A binder for this site on the bacterial bleomycin resistance protein had to meet several kinds of chemistry at once. The target's strands carried aromatic rings interspersed with arginines, and the adjoining loops were largely polar. Covering such a surface displaces water, which is generally profitable over a ring but costly over a charge or hydrogen-bonding group left without a new partner.

The target sequence was: MNTKGSATTFHVSDLGASLSFYTKVLGFTERFRFGDYAGVQHGEVQIHLSGPASTNKRQVGQGSIYIFCDDVNGYHAGISAKGAVAQAPPKDYDYGMRDFVVEDPDGNLLGFGQESDGTSTVPEE

The starting binder, a nanobody, was: QLQLVESGGGLVQAGGSLRLSCTASGSTFIMGWFRQGPGKEREFVAVIIIGNGNTYYVDSVKGRFTISRDNAKNTLYLQMNSLKSEDTAVYYCAADGADDQSKRYWGKGTRVTVSS

The predicted pose of the binder on its target:
């Protein structure tokens, strides 16, 4: 068996508002919309958005994803200029990543991280 | 090229039922039904996500219409109960492909006429 990709589904309260946020603020591209279910994509990362008309009543806003990327600082600056608010500014963490987290309008969490440079992981005695 | 073939349309009295079928010639990720009434734009009716079985309906058909799929036959169904005159339309099967979800394929449509 060979895998051909994946998609994470986030449950949202207003699909139109979520599509606007993901495309206009976070820079994702809308790939499809089928009624109250849509797909957005950024590079290799696919997120599906499931609206309130779903017969499967999962709780809104409880999803999370961690996205590996190559320019956390640049991306953070770009989306902040468009109105995104990170939970905290990008920081280097002791697990070897520089990352930050954004909430979508419903509280779904998107982490964006890249490997830290050597200065943030140099061990102290 | 993905091909979609609908069947099951016809003339039915208000309060009656019909079952529409749509057979797909290839792998699909998402399949659904749209309809276009006289003088109206094409509107979404129902969709099923093949991978997880989740379904979605436009409000005007909730509780009356049921979308389902037979994976072995690659066939989508729309069971339409308690039909109303406002359900009169050409019903189109639509699918997004498994390999490129930005491409939507459409059937030729099947006509449903609900008489009073």
């Amino acid at each position: 068996m060979n895998t051909k990709g994946s998609a994470t589904t986030f449950h949202v309260s207003d699909l139109g508002a979520s599509l606007s946020f993901y495309t206009k603020v976070l820079g994702f591209t809308e790939r499809f919309r089928f009624g109250d279910y849509a797909g957005v994509q950024h590079g290799e990362v696919q997120i599906h958005l499931s609206g309130p008309a779903s017969t499967n009543k999962r709780q809104v806003g409880q999803g999370s994803i961690y996205i590996f990327c190559d320019d956390v600082n640049g991306y953070h600056a770009g989306i902040s200029a468009k109105g995104a608010v990170a939970q905290a500014p990008p920081k280097d963490y002791d697990y070897g990543m520089r990352d930050f987290v954004v909430e979508d309008p419903d509280g779904n969490l998107l982490g964006f991280g890249q490997e830290s440079d050597g200065t943030s992981t140099v061990p102290e005695e | 090229q993905l091909q979609l073939v609908e069947s099951g349309g016809g003339l039915v009295q208000a309060g009656g039922s019909l079952r529409l079928s749509c057979t797909a010639s290839g792998s699909t990720f998402i399949m659904g039904w749209f309809r276009q009434g006289p003088g109206k734009e094409r509107e979404f009716v129902a969709v099923i996500i093949i991978g997880n079985g989740n379904t979605y309906y436009v409000d005007s058909v909730k509780g009356r219409f049921t979308i389902s799929r037979d994976n072995a036959k690659n066939t989508l169904y729309l069971q339409m109960n308690s039909l109303k005159s406002e359900d009169t339309a050409v019903y189109y099967c639509a699918a997004d492909g498994a390999d490129d979800q930005s491409k939507r394929y459409w059937g030729k449509g099947t006509r449903v006429t609900v008489s009073s």

Residues are numbered sequentially along each chain, not by an antibody scheme. All structures and changes in binding described here were predicted by calculation, and none was measured.

In the starting model, binder Ile30, Phe34, Phe44, Val47, Ala94, Asp96 and Arg104 surrounded the target's own Phe34. Binder Phe29, Ile30, Ile49 and Tyr56 lay against target Tyr37, while binder residues 54 to 57 ran along the target loop containing Thr55. Each round made substitutions in the parent, meaning the best binder so far, and was judged against it.

Round 1 changed Ile30 to Phe, Thr55 to Tyr and Tyr56 to Leu, and predicted binding was greatly reduced. In the parent, Ile30 touched target Phe34 and Tyr37, Thr55 hydrogen-bonded to target Thr55, and Tyr56 lay across target Asp36, Tyr37, Ala53 and Ser54 while bonding to Ser50. The variant could not be placed reliably, so its contacts and the source of the loss were unknown.

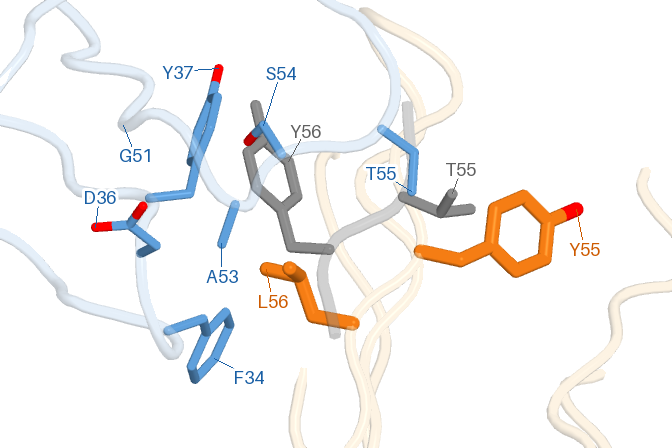
Binder Tyr56 to Leu and Thr55 to Tyr near target Asp36, Tyr37 and Thr55, with old side chains gray, new ones orange and target residues blue. Throughout, dashed lines are the polar contacts of just the one model drawn; only those that persist from model to model count as bonds in the text.

In round 2, Phe29 to His and Tyr56 to Asn left predicted binding essentially unchanged, and the parent was kept. His29 gave up the phenylalanine's contacts with target Tyr37 and His48. Asn56 covered less than tyrosine had, but hydrogen-bonded to the backbone of target Asp36, which may have offset the lost packing.

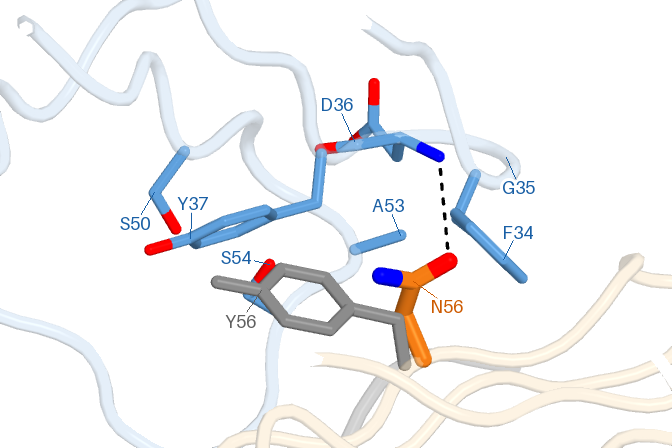
Binder Tyr56 to Asn beside target Asp36, Tyr37, Ser50 and Ala53.

The calculation strongly disfavored round 3, Ala94 to Ile with Ser102 to Arg. Ala94 had touched target Phe34, and Ser102 had hydrogen-bonded to target Arg31. No dependable complex emerged, although crowding of the ring and repulsion between arginines were both plausible causes.

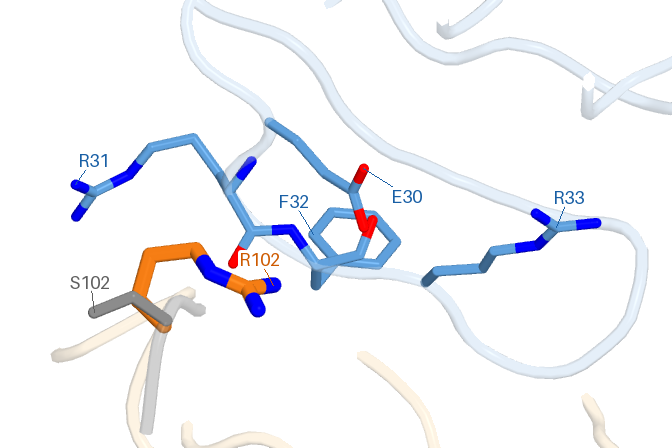
Binder Ser102 to Arg, superimposed on the parent's pose, near target Glu30, Arg31 and Arg33.

Round 4 combined Ile49 to Lys, Asp96 to Tyr and Asp100 to Gln, and was computed to be highly unfavorable. The parent's Ile49 and Asp96 had rested on target Tyr37 and Phe34, respectively, and Asp100 had formed a salt bridge with target Arg31. The variant's position was uncertain. Adding a base while removing acids may have suited this arginine-bearing surface poorly.

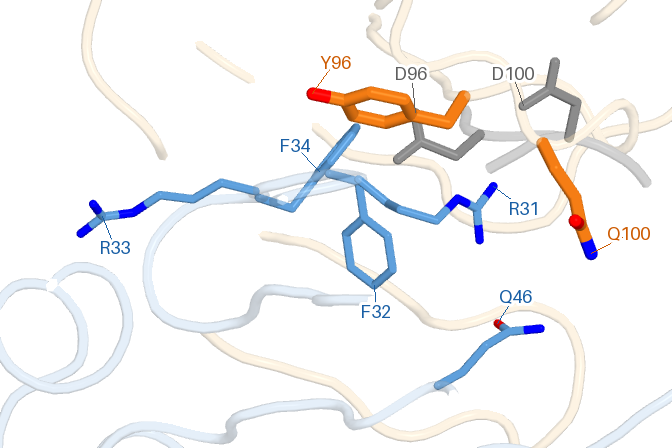
Binder Asp96 to Tyr and Asp100 to Gln near target Arg31, Phe32 and Phe34.

With Gln101 to Glu and Arg104 to Gln in round 5, predicted binding improved, and the variant became the parent. Gln104 kept the arginine's contacts with target Phe34 and the Arg33 backbone, and added packing on Phe32 and a main-chain hydrogen bond with Arg31. Residue 101 left target Phe32 and only grazed Arg31, which now formed a salt bridge with binder Asp96. A more negative binder loop probably suited the target's arginines, although some hydrogen bonding to target Thr55 was lost.

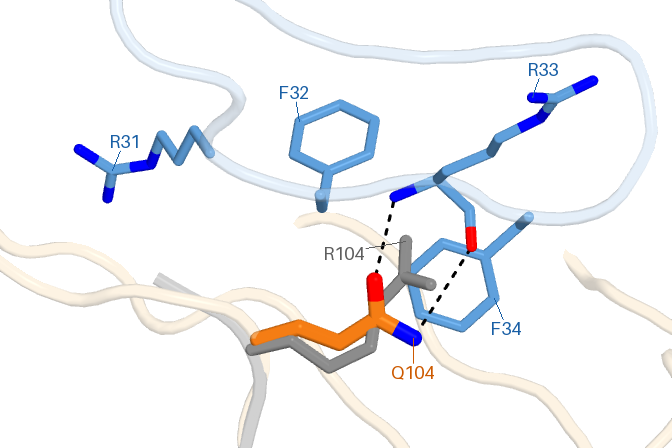
Binder Arg104 to Gln along target Arg31 to Phe34, with the old binder superimposed on the new pose.

Round 6 changed Asp96 to Tyr and Gln104 to Trp, which reduced predicted binding. Both new rings lay against target Phe32 and Phe34, and Tyr96 bonded to the backbone of target Arg31. However, the Asp96 salt bridge disappeared, as did hydrogen bonds from binder Gln104, Gly97 and Asp99. Aromatic packing and restored bonding to target Thr55 apparently did not repay these losses.

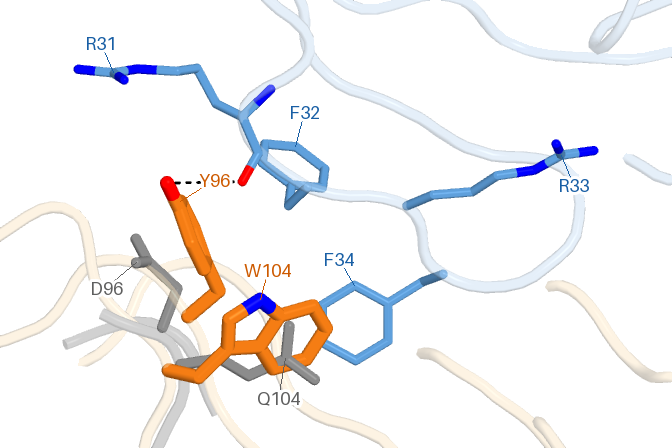
Binder Gln104 to Trp and Asp96 to Tyr along target Arg31 to Phe34, with the old binder superimposed on the new pose.

Tyr56 to Phe and Ala94 to Val, in round 7, were disfavored by the calculation. Tyr56 touched only target Ser54 in this parent, whereas Phe56 also reached Asp36, Tyr37 and Ala53, so lost packing there was no explanation. Val94 still met target Phe34, but binder Gln104 lost that ring and its bond to the target Arg33 backbone. The branched valine may have disturbed the neighboring fit.

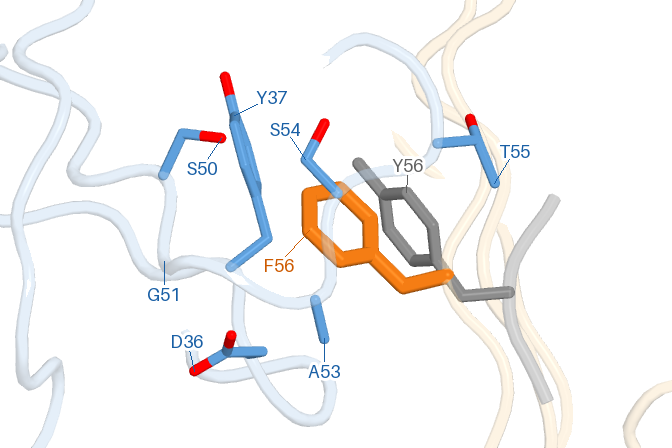
Binder Tyr56 to Phe among target Asp36, Tyr37, Ala53 and Ser54.

Round 8 introduced Asp96 to Val and Gln104 to Val, a pair computed to be favorable and carried forward. Val96 exchanged the salt bridge to target Arg31 for a position against both Phe32 and Phe34, while Val104 retained only the contact with target Phe32. Other bonds to target Arg31 lapsed, but hydrogen bonds formed with target Thr55 and Asn56. Compact nonpolar side chains seemed to fit here better than the large rings of round 6.

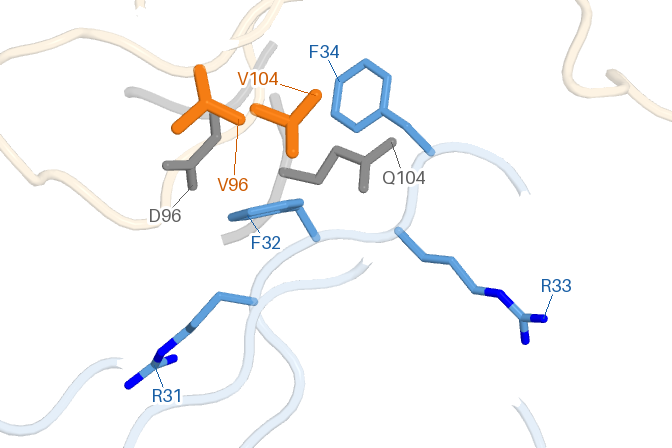
Binder Gln104 to Val and Asp96 to Val beside target Arg31, Phe32 and Phe34.

Predicted binding was reduced in round 9 by Ala94 to Phe and Ser102 to Asn. Phe94 touched target Phe34, as alanine had, and residue 102 left target Arg31 to hydrogen-bond with Gln41. Binder Val104 meanwhile lost target Phe32, suggesting that the added bulk had shifted the binder's loop.

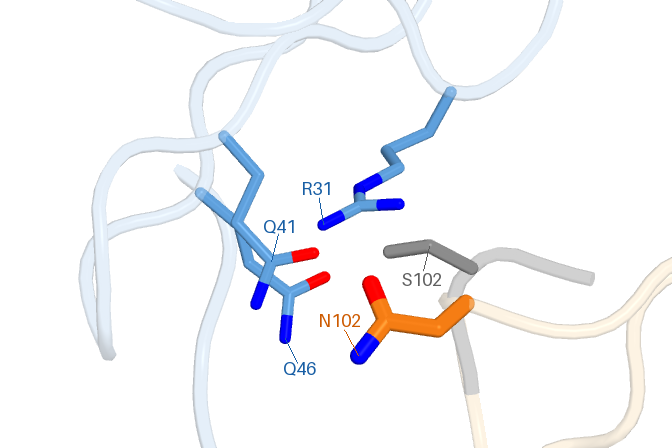
Binder Ser102 to Asn near target Arg31, Gln41 and Gln46.

Round 10, Ile30 to Met with Asn54 to Thr, was computed to be unfavorable. Methionine reached the same target rings as isoleucine, namely Phe32, Phe34 and Tyr37. Thr54 lacked the asparagine's hydrogen bond to target Asn56 and merely brushed Ser54 and Thr55 of that loop. Either the missing bond or the cost of ordering a flexible methionine could have been responsible.

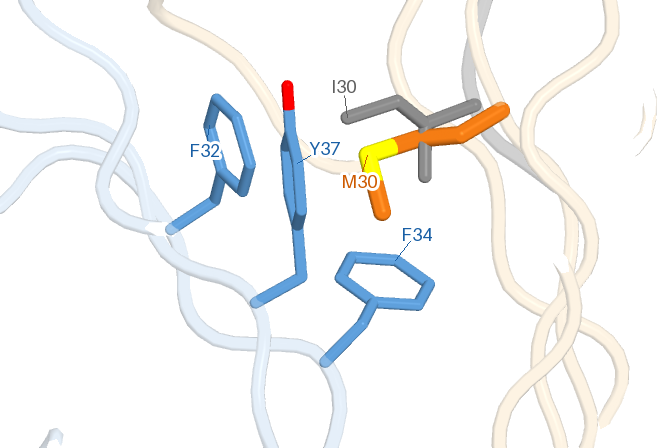
Binder Ile30 to Met among target Phe32, Phe34 and Tyr37.

In round 11, Ile30 to Trp and Asn54 to Ser sharply reduced predicted binding. The same aromatic contacts and the bond to target Asn56 were at stake, but no trustworthy arrangement of the chains was found. An indole may have been too large for the space that isoleucine occupied.

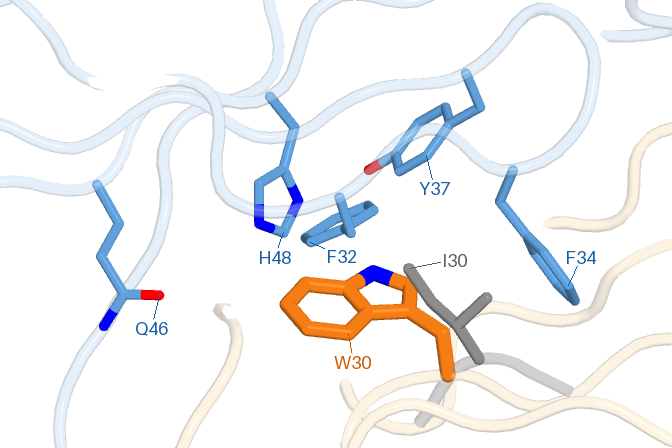
Binder Ile30 to Trp near target Phe32, Phe34, Tyr37 and His48.

Round 12 paired Tyr56 to Pro with Ser102 to Gly and was strongly disfavored by the calculation. Of the tyrosine's broad contacts, proline kept only target Ser54, and the main-chain pairing between binder Thr55 and target Thr55 was lost. Gly102 scarcely reached target Arg31, where serine had packed. Proline probably distorted the binder's backbone, in addition to removing an aromatic surface.

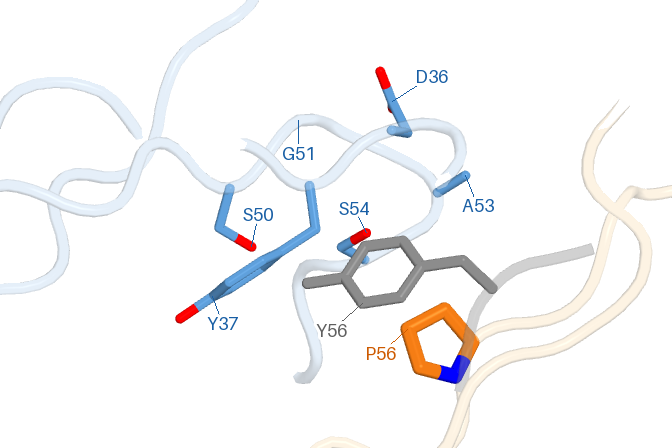
Binder Tyr56 to Pro beside target Tyr37, Ser50, Ala53 and Ser54.

Gly32 to Trp, Tyr56 to Asn and Val96 to Met made up round 13, and predicted binding was greatly reduced. Gly32 had lain just within reach of target Phe34, Val96 against Phe32 and Phe34, and Tyr56 across the target's loops. The variant had no reliable placement. Because Asn56 had been tolerated in round 2, a clash from the much larger Trp32 was a reasonable but unproven explanation.

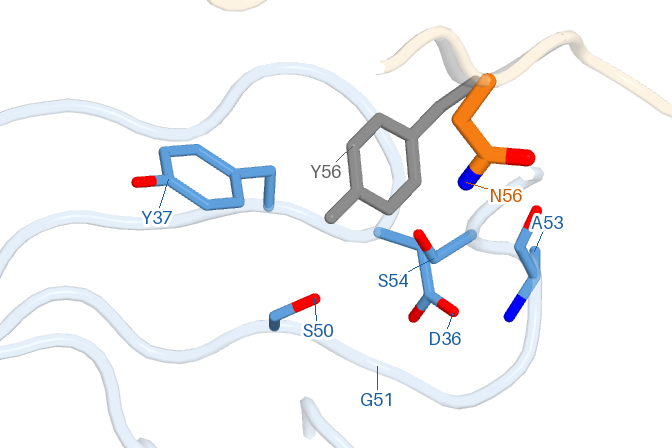
Binder Tyr56 to Asn, superimposed on the parent's pose, near target Asp36, Tyr37 and Ser50.

Round 14 changed Phe29 to Ser and Asp100 to Glu, with predicted binding about the same, so the parent stood. Ser29 lost the contact with target His48, and neither acid at position 100 had a persistent partner. Together with round 2, this suggested that the binder's Phe29 ring contributed little.

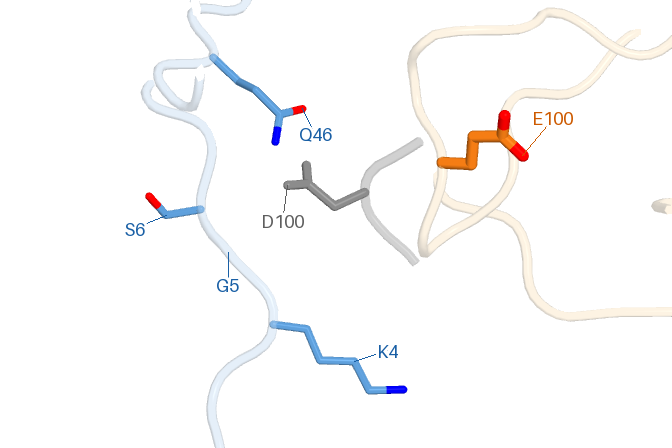
Binder Asp100 to Glu with target Lys4, Gly5, Ser6 and Gln46.

In round 15, Ile30 to Asn and Ser102 to Arg were computed to be very unfavorable. The new contacts could not be established. Judging from the parent, an amide would have replaced hydrocarbon among target Phe32, Phe34 and Tyr37, and a positive charge would have replaced serine beside target Arg31. Either mismatch could have been costly.

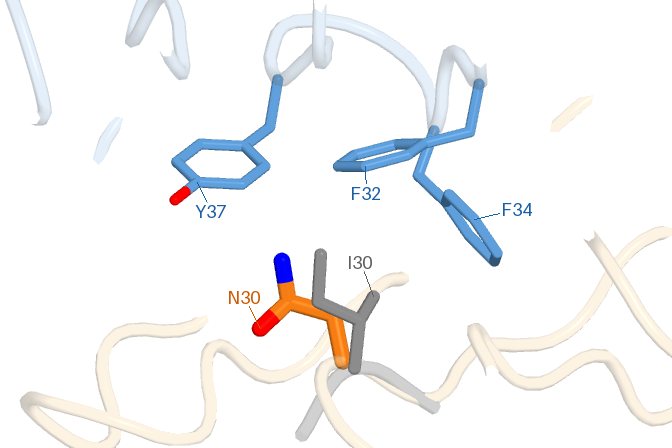
Binder Ile30 to Asn, superimposed on the parent's pose, among target Phe32, Phe34 and Tyr37.

The calculation disfavored round 16, which comprised Ile49 to Trp, Val96 to Met and Val104 to Gln. Trp49 remained on target Tyr37, Met96 kept target Phe32 but traded Phe34 for Arg31, and Gln104 recovered its bonds to the target backbone. Elsewhere, binder Ile30 lost target Phe32 and Tyr37, and binder Phe29 lost target His48. The larger side chains may have pushed these neighbors away.

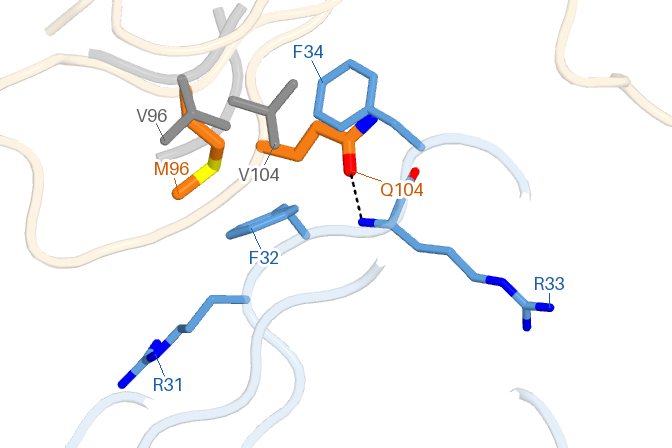
Binder Val104 to Gln and Val96 to Met along target Arg31 to Phe34.

Round 17 changed Ile30 to Leu and Asn52 to Asp; predicted binding improved, and both were retained. Leucine touched the same target rings as isoleucine, while residue 52, previously without a steady partner, just reached target Asn56. Binder Asn54 exchanged its earlier bond to target Asn56 for bonds with target Ser54, Thr55 and the Asn56 backbone. This rearrangement, or a subtly better fit of leucine, may have supplied the gain.

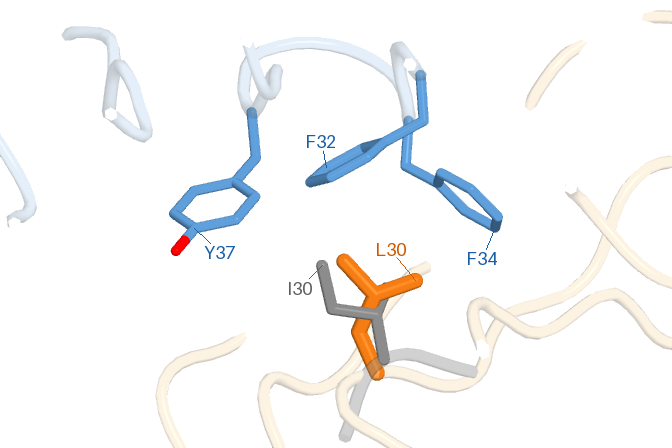
Binder Ile30 to Leu among target Phe32, Phe34 and Tyr37.

In round 18, Leu30 to Ala, Val96 to Leu and Val104 to Gln were favored by the calculation and kept. Of the target's rings, Ala30 touched only Phe34, while Leu96 covered Phe32 and Phe34 as valine had. Residue 104 left target Phe34 and hydrogen-bonded to the Arg33 backbone. Binder Phe29 reached target Tyr37, and binder Tyr57 paired its backbone with that of target Ala53, although other contacts lapsed, including binder Phe44 with target Phe34. Shrinking one nonpolar side chain while enlarging another may have let the surfaces settle together.

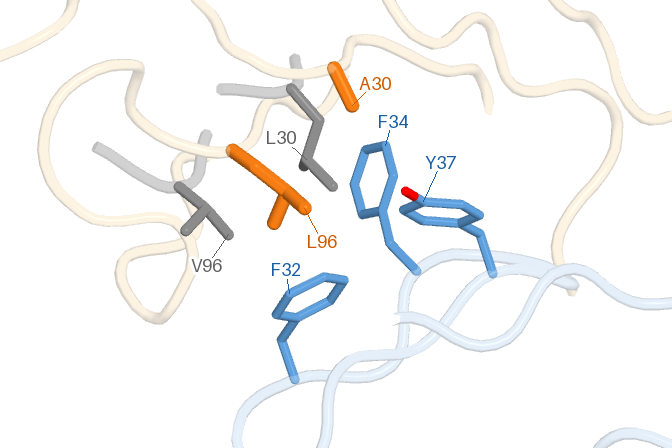
Binder Leu30 to Ala and Val96 to Leu beside target Phe32, Phe34 and Tyr37.

The round 18 variant was the best overall, with predicted binding greatly improved over the start. Its net substitutions were Ile30 to Ala, Asn52 to Asp, Asp96 to Leu, Gln101 to Glu and Arg104 to Gln.

Its sequence was: QLQLVESGGGLVQAGGSLRLSCTASGSTFAMGWFRQGPGKEREFVAVIIIGDGNTYYVDSVKGRFTISRDNAKNTLYLQMNSLKSEDTAVYYCAALGADDESKQYWGKGTRVTVSS

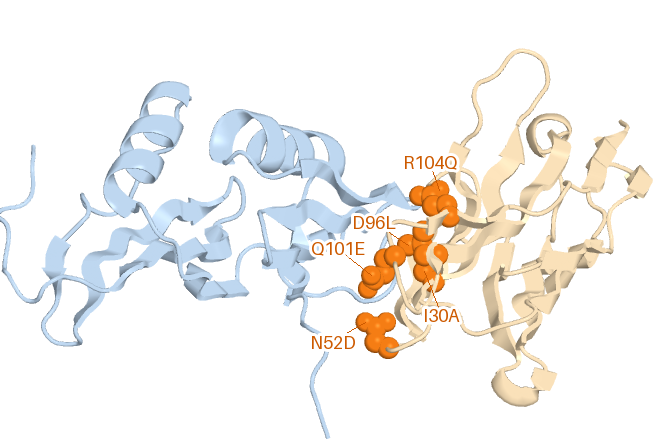
The whole final complex, with the target pale blue, the binder pale orange and side chains that differ from the start as orange spheres.

Because no substitution was tested alone, the preferences at individual positions remained inferences. The predictions favored a closely fitted nonpolar surface over target Phe32, Phe34 and Tyr37. On the binder, this meant alanine, leucine or isoleucine at 30, valine or leucine at 96, and retention of Ile49 and the small Gly32 and Ala94, alongside the untested Phe34 and Val47. Along the target's polar loop, the favored designs kept binder Asn54, Thr55, Tyr56 and Tyr57, which supplied packing and both side-chain and backbone hydrogen bonds. In the best model, binder Asp100 and Glu101 formed salt bridges with target Arg31, the small Ser102 lay beside it, and the neutral Gln104 bonded to the target backbone.

The predictions disfavored combinations that put an aromatic ring, methionine or asparagine at binder position 30, tyrosine or methionine at 96, extra bulk at 32, 49 or 94, proline at 56, or arginine at 102. Overall, they favored modest aliphatic side chains against the target's rings, acidic or neutral groups near its arginines, and an undistorted backbone along its loop.